Side-chain swaps in a minibinder against a gamma-glutamylcyclotransferase family protein

A loop tryptophan was the landmark of this site on a gamma-glutamylcyclotransferase family protein from Flavobacteriaceae. Other aromatic side chains and several acidic ones lay around it, and a 67-residue helical minibinder faced them with its first and third helices. All structures here were predicted, and every verdict on binding was computed from their interfaces rather than measured.

Target sequence: MLMLDYLFVYGTLLKNFDSYMSKFLEKNAEFVSEGYFYGKLYEVSWYPGAVLSTNETEKVYGHIFKIKNEAKTFKILDDYEGIVETAEHPNEYTRVLIDAFLSNNTTIKSWVYVYNFKTTNLKRILSGNYLKQ

Starting binder: QESIEEFVARIRSIAEEFLEIAKSLKSKDERKKVIEELKKKLEKQVSTDKQDRIAYRLVFRLENLFL

The predicted pose of the binder on its target:
């Protein structure tokens, strides 16, 4: 079985390195690269949400990490992102695999948390870059 | 009946009010007190286990902004 242990972060996990979840990620992951994936970025509230796009001019920028102890770590991250294991009701975020394009022009498979509710009334972050605001 | 998406939007709106109060405070201890008041308010808003976990995680995101 291929162990897929990369995580793409575009939001509040990297905002303010003093946060509990940023410190958690520092202990449980290794920074790999800056990069992007094809998507659209929205301002949900004080936290962002991205959706996937097939339009290659639409990019969401962020950081790629290699996750240590991935089963345990992703359980905690899923809880942080509000992923509740029930089939009856949709979660606000889902975790999916995407092609991440690294700054050295290589591509890797990476997990990312994507927004799963309607975006029709959300403000688009046209730059695709929440981390440099 | 209120959908999960509608519930999330409603409690997020409540949390945004408390966020604006917390942003105006310089003291970490004062911001923590505002977040505790938000927790108490949200406890009155939940009626299912799923709603409780959603509210908990929403507060956790707000705590990660200020801690």
């Amino acid at each position: 079985m291929l162990m897929l242990d990369y995580l793409f972060v575009y939001g509040t996990l990297l905002k303010n390195f003093d946060s509990y979840m940023s410190k958690f990620l520092e202990k449980n992951a290794e920074f790999v690269s800056e990069g992007y994936f094809y998507g659209k970025l929205y301002e949900v509230s004080w936290y962002p949400g991205a959706v996937l796009s097939t339009n290659e001019t639409e990019k969401v920028y962020g950081h790629i990490f290699k996750i240590k102890n991935e089963a345990k770590t992703f359980k905690i991250l899923d809880d942080y992102e509000g992923i509740v294991e029930t089939a009856e009701h949709p979660n606000e975020y889902t975790r999916v695999l995407i092609d991440a394009f690294l700054s050295n022009n290589t591509t890797i498979k990476s997990w990312v948390y994507v927004y799963n509710f309607k975006t029709t009334n959300l403000k688009r972050i046209l730059s695709g870059n929440y981390l440099k605001q | 009946q209120e959908s999960i998406e509608e519930f999330v939007a409603r409690i997020r709106s409540i949390a945004e009010e408390f966020l604006e109060i917390a942003k105006s405070l310089k003291s970490k201890d004062e911001r923590k007190k505002v977040i505790e008041e938000l927790k108490k308010k949200l406890e009155k808003q939940v009626s299912t286990d799923k709603q409780d976990r959603i509210a908990y995680r929403l507060v956790f995101r707000l705590e990660n902004l200020f801690l």

Each mutant was made from, and compared with, the reference: the best design up to that point. All swaps were in the binder.

Mutant 1. I4Y/N64I. I4, in helix 1, had rested on target H89, while N64, in helix 3, had touched target S19 and hydrogen-bonded to the Y20 backbone. Predicted binding was weaker. Y4 still met H89, and I64 lay against target T12 and S19 without the hydrogen bond. Binder R53 also lost its salt bridge to target D79, so the cost may have been polar.

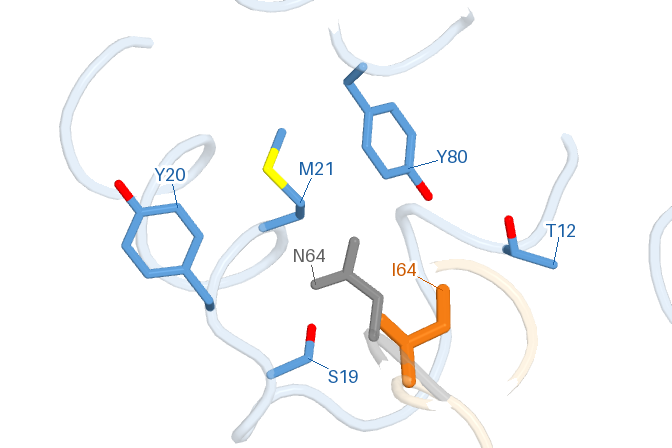
N64I near target T12, S19 and Y20, with the old side chain gray, the new one orange and target residues blue. The close-ups each come from a single predicted structure, whose polar contacts are dashed; some don't hold up in repeat predictions, and the text doesn't count them.

Mutant 2. L19N/R53E. L19 had packed against target W46, and R53 had paired with target D79 and leaned on V84. The predicted loss was large. The binder could not be placed reliably. Glutamate probably repelled D79, and asparagine offered the tryptophan little nonpolar surface.

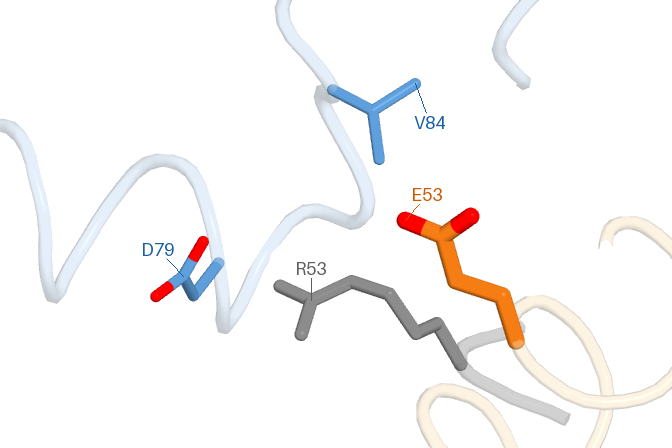
R53E beside target D79 and V84.

Mutant 3. R53Y/R57N. These helix 3 arginines had met the target at D79 and V84, and at G82, respectively. The pair gave a predicted gain and became the reference. Y53 hydrogen-bonded to D79 and covered G82 and V84, while N57 bonded to the backbone of target D79 and Y80. Binder N64 added bonds to target S19 and Y80. A ring and a short amide seemed to fit this stretch more closely than flexible arginines.

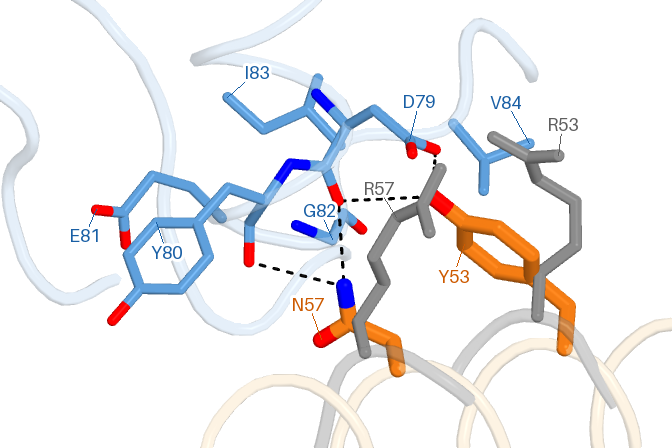
R53Y and R57N along target D79 to V84.

Mutant 4. K50D/L58F. K50 had touched target H89, and L58 target W46. Predicted binding strengthened, and both swaps were carried forward. D50 stayed on H89, while F58 reached both W46 and Y47, plausibly filling that aromatic corner better. Binder R12 and R61 gained hydrogen bonds to target Y115 and Y47, respectively.

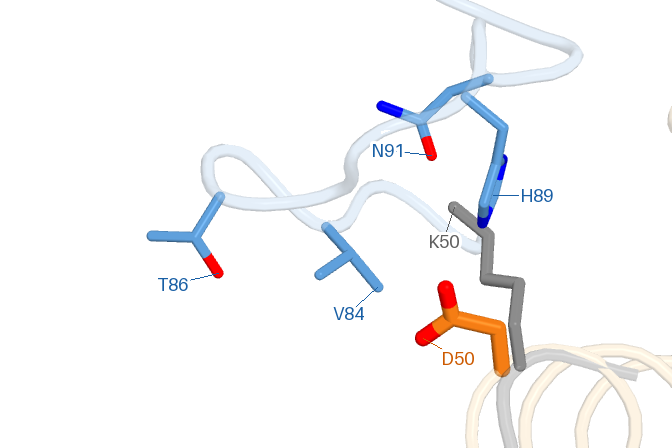
K50D near target V84, T86, H89 and N91.

Mutant 5. Y53H/N64I. Y53 had bonded to the target D79 backbone and covered G82 and V84; N64 had bonded to target Y80 and the Y20 and M21 backbone. A predicted loss followed. H53 only grazed V84, and I64 packed against M21 and Y80 without hydrogen bonds. Histidine was probably too short, and isoleucine had no polar group to offer.

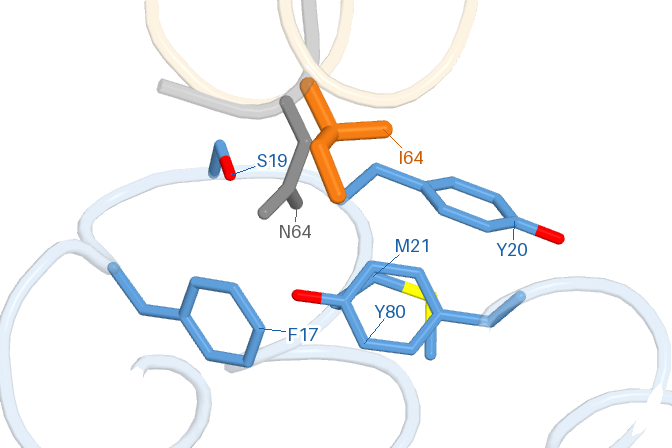
N64I among target S19, Y20, M21 and Y80.

Mutant 6. I4T/A15W. In helix 1, I4 had lain on target H89 and P90, and A15 against target W46. Predicted binding was much weaker, with no dependable binding arrangement. Tryptophan may have been too bulky for the alanine's space, though threonine also took away nonpolar surface.

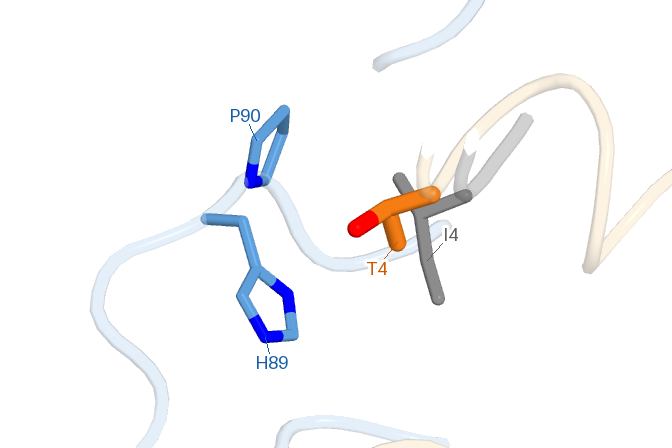
I4T next to target H89 and P90.

Mutant 7. F58I/R61H. F58 had packed against target W46 and Y47; R61 had touched W46, bonded to Y47 and formed a salt bridge with target E92. The result was a large predicted loss and an uncertain placement. Histidine, shorter and mostly neutral, probably could not replace the salt bridge, and isoleucine lacked the ring's broad face.

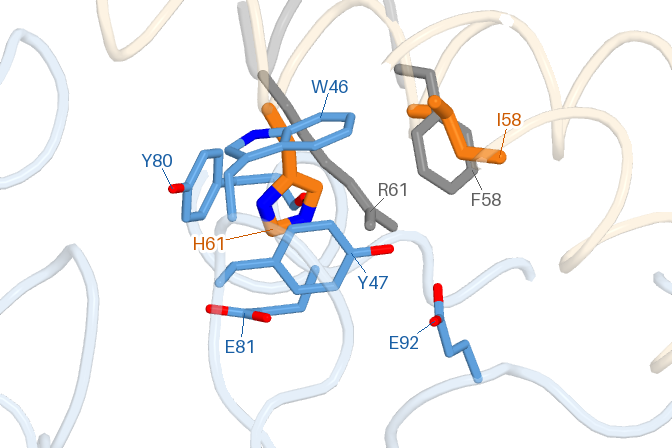
F58I and R61H near target W46, Y47, E81 and E92.

Mutant 8. L19Y/D50H. L19 had rested on target W46, and D50 on target H89. This was a predicted gain, and the mutant became the reference. Y19 and H50 kept the same partners, while binder I4 slipped off target P90. Ring-to-ring packing may have helped, but the contacts alone did not explain the gain.

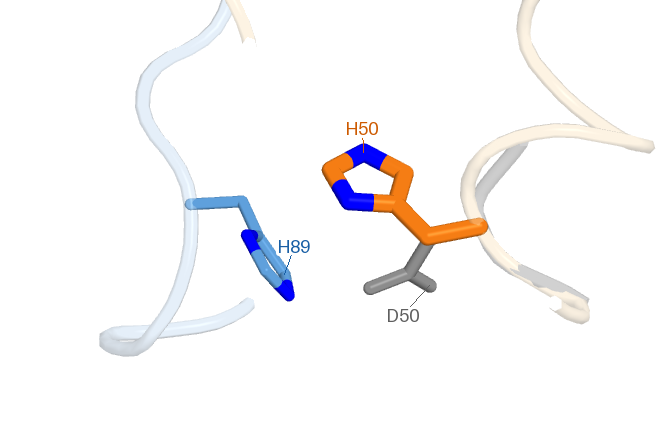
D50H beside target H89.

Mutant 9. E5K/R12K. E5 had touched target F117 and bonded to the K118 backbone. R12 had packed against target V44 and S45, bonded to Y47 and Y115, and paired with E92. Predicted binding fell sharply, and no trustworthy complex emerged. Lysine kept the charge at 12 but probably could not match arginine's spread of hydrogen bonds, while the swap at 5 reversed a charge near K118.

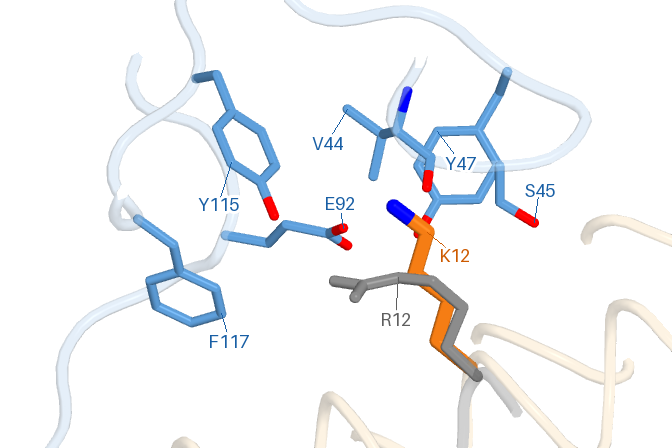
R12K, laid onto the earlier design's pose, near target Y47, E92 and Y115.

Mutant 10. I4L/F60W. I4 had contacted target H89, and F60 target Y80. The mutant was predicted to bind more weakly. L4 kept H89, and W60 touched target D79 as well as Y80. The contacts gave no clear reason for the loss.

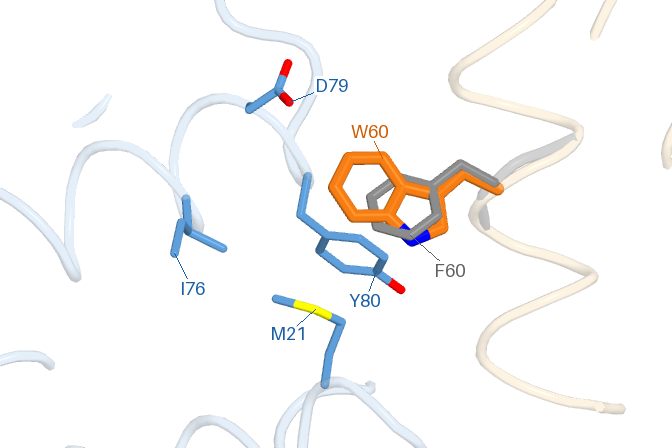
F60W near target M21, I76, D79 and Y80.

Mutant 11. H50S/L65A. H50 had packed against target H89, whereas L65 had only brushed target S19 and W46. Trimming both brought a predicted loss. S50 hardly reached H89, A65 had no lasting contact, and binder N64 lost its backbone-to-backbone bond with target Y20. The smaller side chains probably left too little packing at either end of helix 3.

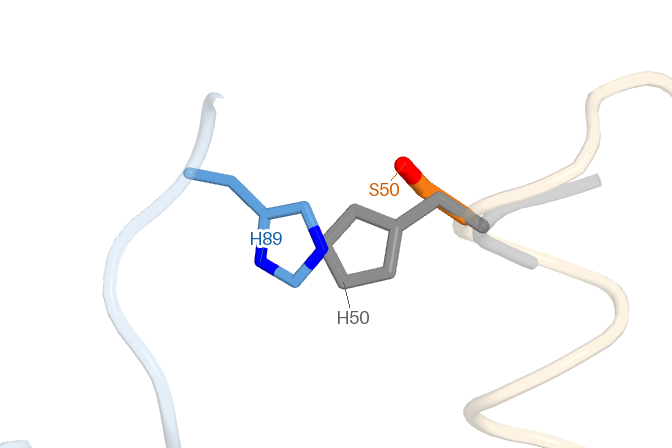
H50S beside target H89.

Mutant 12. V8A/F58L. V8 had sat on target F117, and F58 on target W46 and Y47. Predicted binding was far weaker. A8 scarcely met F117, although L58 kept both partners. Binder I4 left target H89, and R12 lost its bonds to target Y47 and Y115. Those bonds may have depended on snug packing nearby.

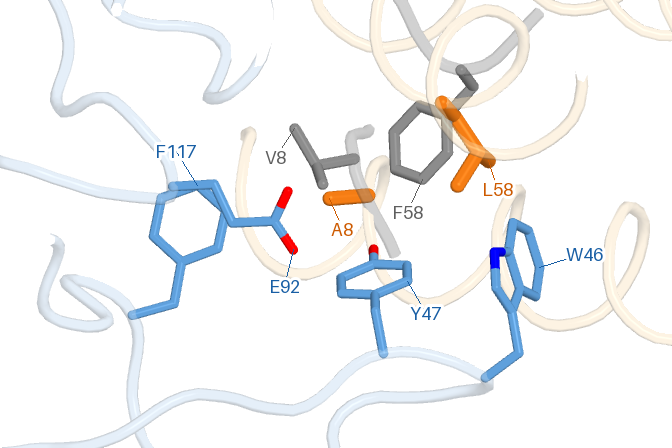
V8A and F58L near target W46, Y47, E92 and F117.

Mutant 13. V8I/A15M. V8 had touched target F117, and A15 target W46. Enlarging them gave a large predicted loss. Both partners were retained, but binder E5 and Y53 lost their bonds to the target backbone at K118 and D79. The added bulk may have nudged the binder out of position.

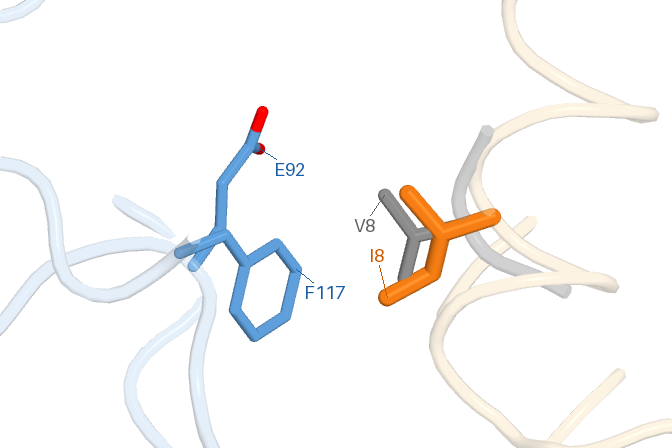
V8I near target E92 and F117.

Mutant 14. R12L/A15L. R12 had linked target Y47, Y115 and E92, and A15 had adjoined target W46. Predicted binding dropped steeply, leaving the binder's position unresolved. Leucine could make none of the arginine's polar contacts, and at 15 it may have crowded W46, as suspected for tryptophan and methionine.

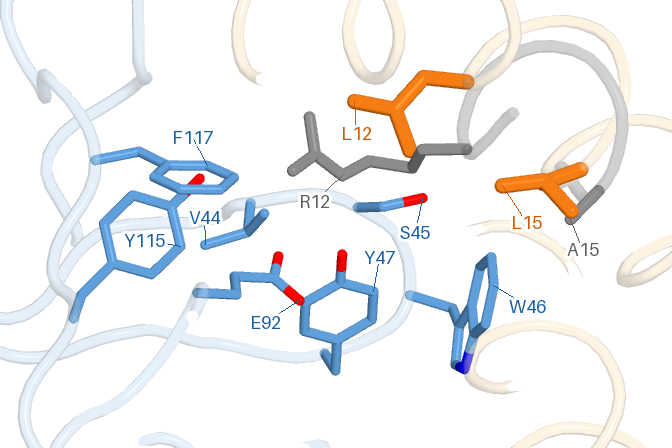
R12L and A15L among target W46, Y47, E92 and Y115.

Mutant 15. Y53L/N57W. Y53 had bonded to the side chain and backbone of target D79, and N57 to the backbone of target D79 and Y80. The predicted loss was large. L53 only skimmed target V84, while W57 lay over G82 and V84 without hydrogen bonds. Packing apparently could not substitute for the polar contacts.

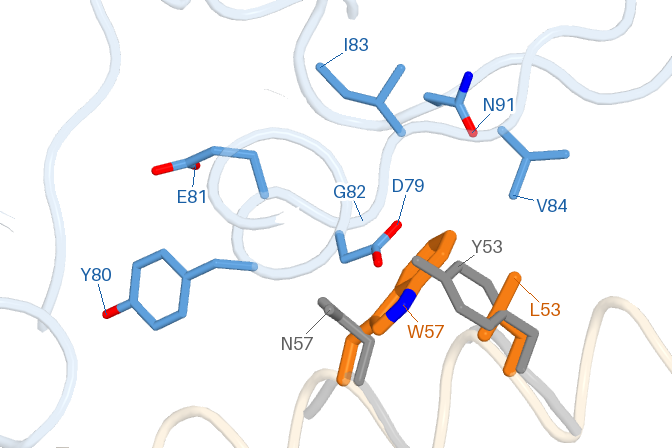
Y53L and N57W along target D79 to V84.

Mutant 16. E37I/Y53N. E37, in helix 2, had made no consistent target contact; Y53 had spanned target D79, G82 and V84. Predicted binding weakened. I37 also stayed clear of the target, and N53 kept only a faint touch on V84. That pointed to position 53, where polarity without tyrosine's reach seemed insufficient.

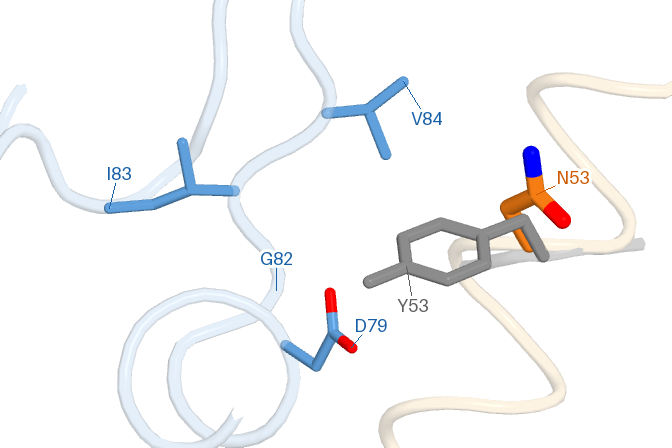
Y53N near target D79, G82 and V84.

Mutant 17. Y19M/N64M. Y19 had packed against target W46, and N64 had bonded to target Y20, M21 and Y80. A large predicted loss resulted. Each methionine touched the same partners, but the hydrogen bonds at 64 disappeared. Their absence was a likely cause, perhaps along with the missing ring at 19.

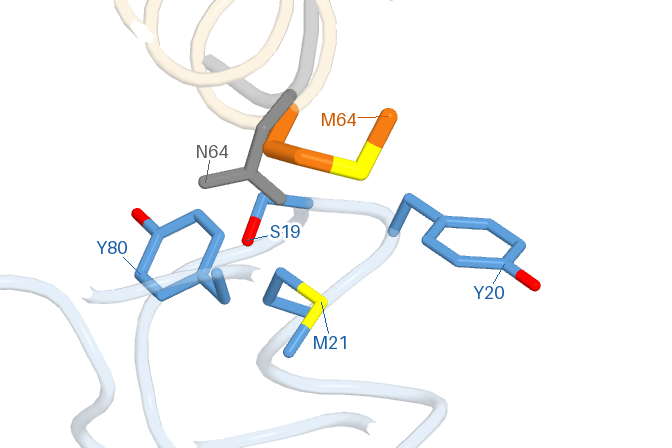
N64M among target S19, Y20, M21 and Y80.

Mutant 18. E5I/N64I. E5 had bonded to the target K118 backbone, and N64 to target Y20, M21 and Y80. Predicted binding was much weaker. I5 packed against target P90 and F117, and I64 against the old partners, but neither made hydrogen bonds. Binder Y53 also lost its bond to the target D79 backbone. Nonpolar contact again seemed a poor exchange.

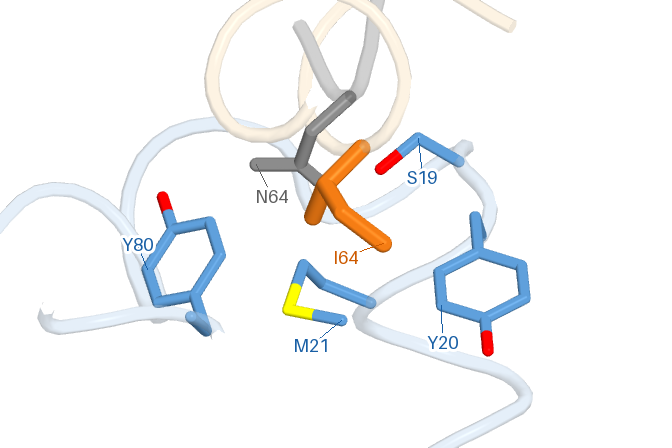
N64I near target Y20, M21 and Y80.

Mutant 19. E16D/N57D. E16 had bonded to target S45 and touched W46; N57 had bonded to the backbone of target D79 and Y80. The outcome was a large predicted loss, with no credible placement. D16 may have fallen short of S45, and D57 probably could not donate to backbone carbonyls, besides bringing negative charge near D79.

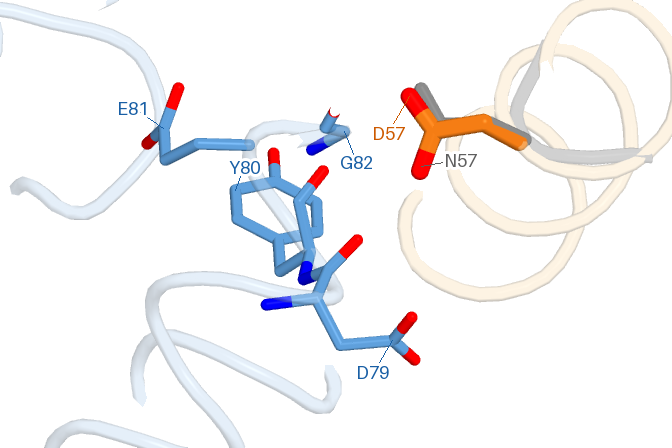
N57D, laid onto the earlier design's pose, near target D79, Y80 and E81.

Mutant 8 was the best design overall. It carried L19Y/K50H/R53Y/R57N/L58F and had a confidently modelled interface, with predicted binding much stronger than at the start.

Final binder: QESIEEFVARIRSIAEEFYEIAKSLKSKDERKKVIEELKKKLEKQVSTDHQDYIAYNFVFRLENLFL

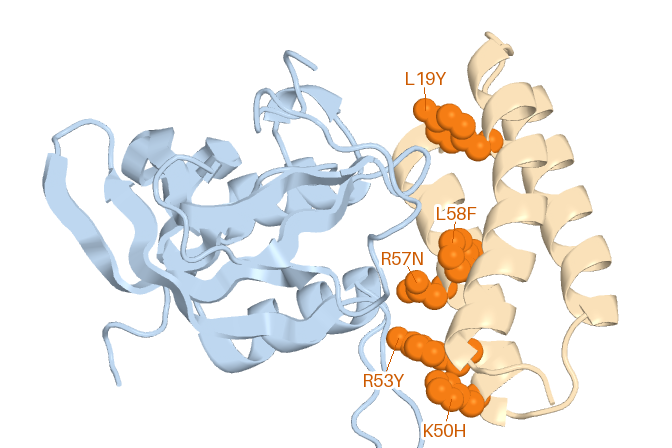
The final complex, with the target pale blue, the binder pale orange and side chains differing from the start as orange spheres.

Since swaps came in pairs, the preferences at single positions remained inferences. Around target W46 and Y47, the predictions favored aromatic binder residues, Y19 and F58, with a small A15 close by. They favored valine at 8 against target F117, and histidine at 50 against target H89.

The predictions also favored polar side chains of the right length: R12 and R61 for target E92 and Y47, Y53 and N57 for the target's D79 stretch, and N64 for target Y20, M21 and Y80. E5 and E16 supplied bonds to target K118 and S45. The swaps to avoid, by these predictions, were those that added bulk at 15, shortened Y53, put acids near target D79, or traded hydrogen bonds for nonpolar packing.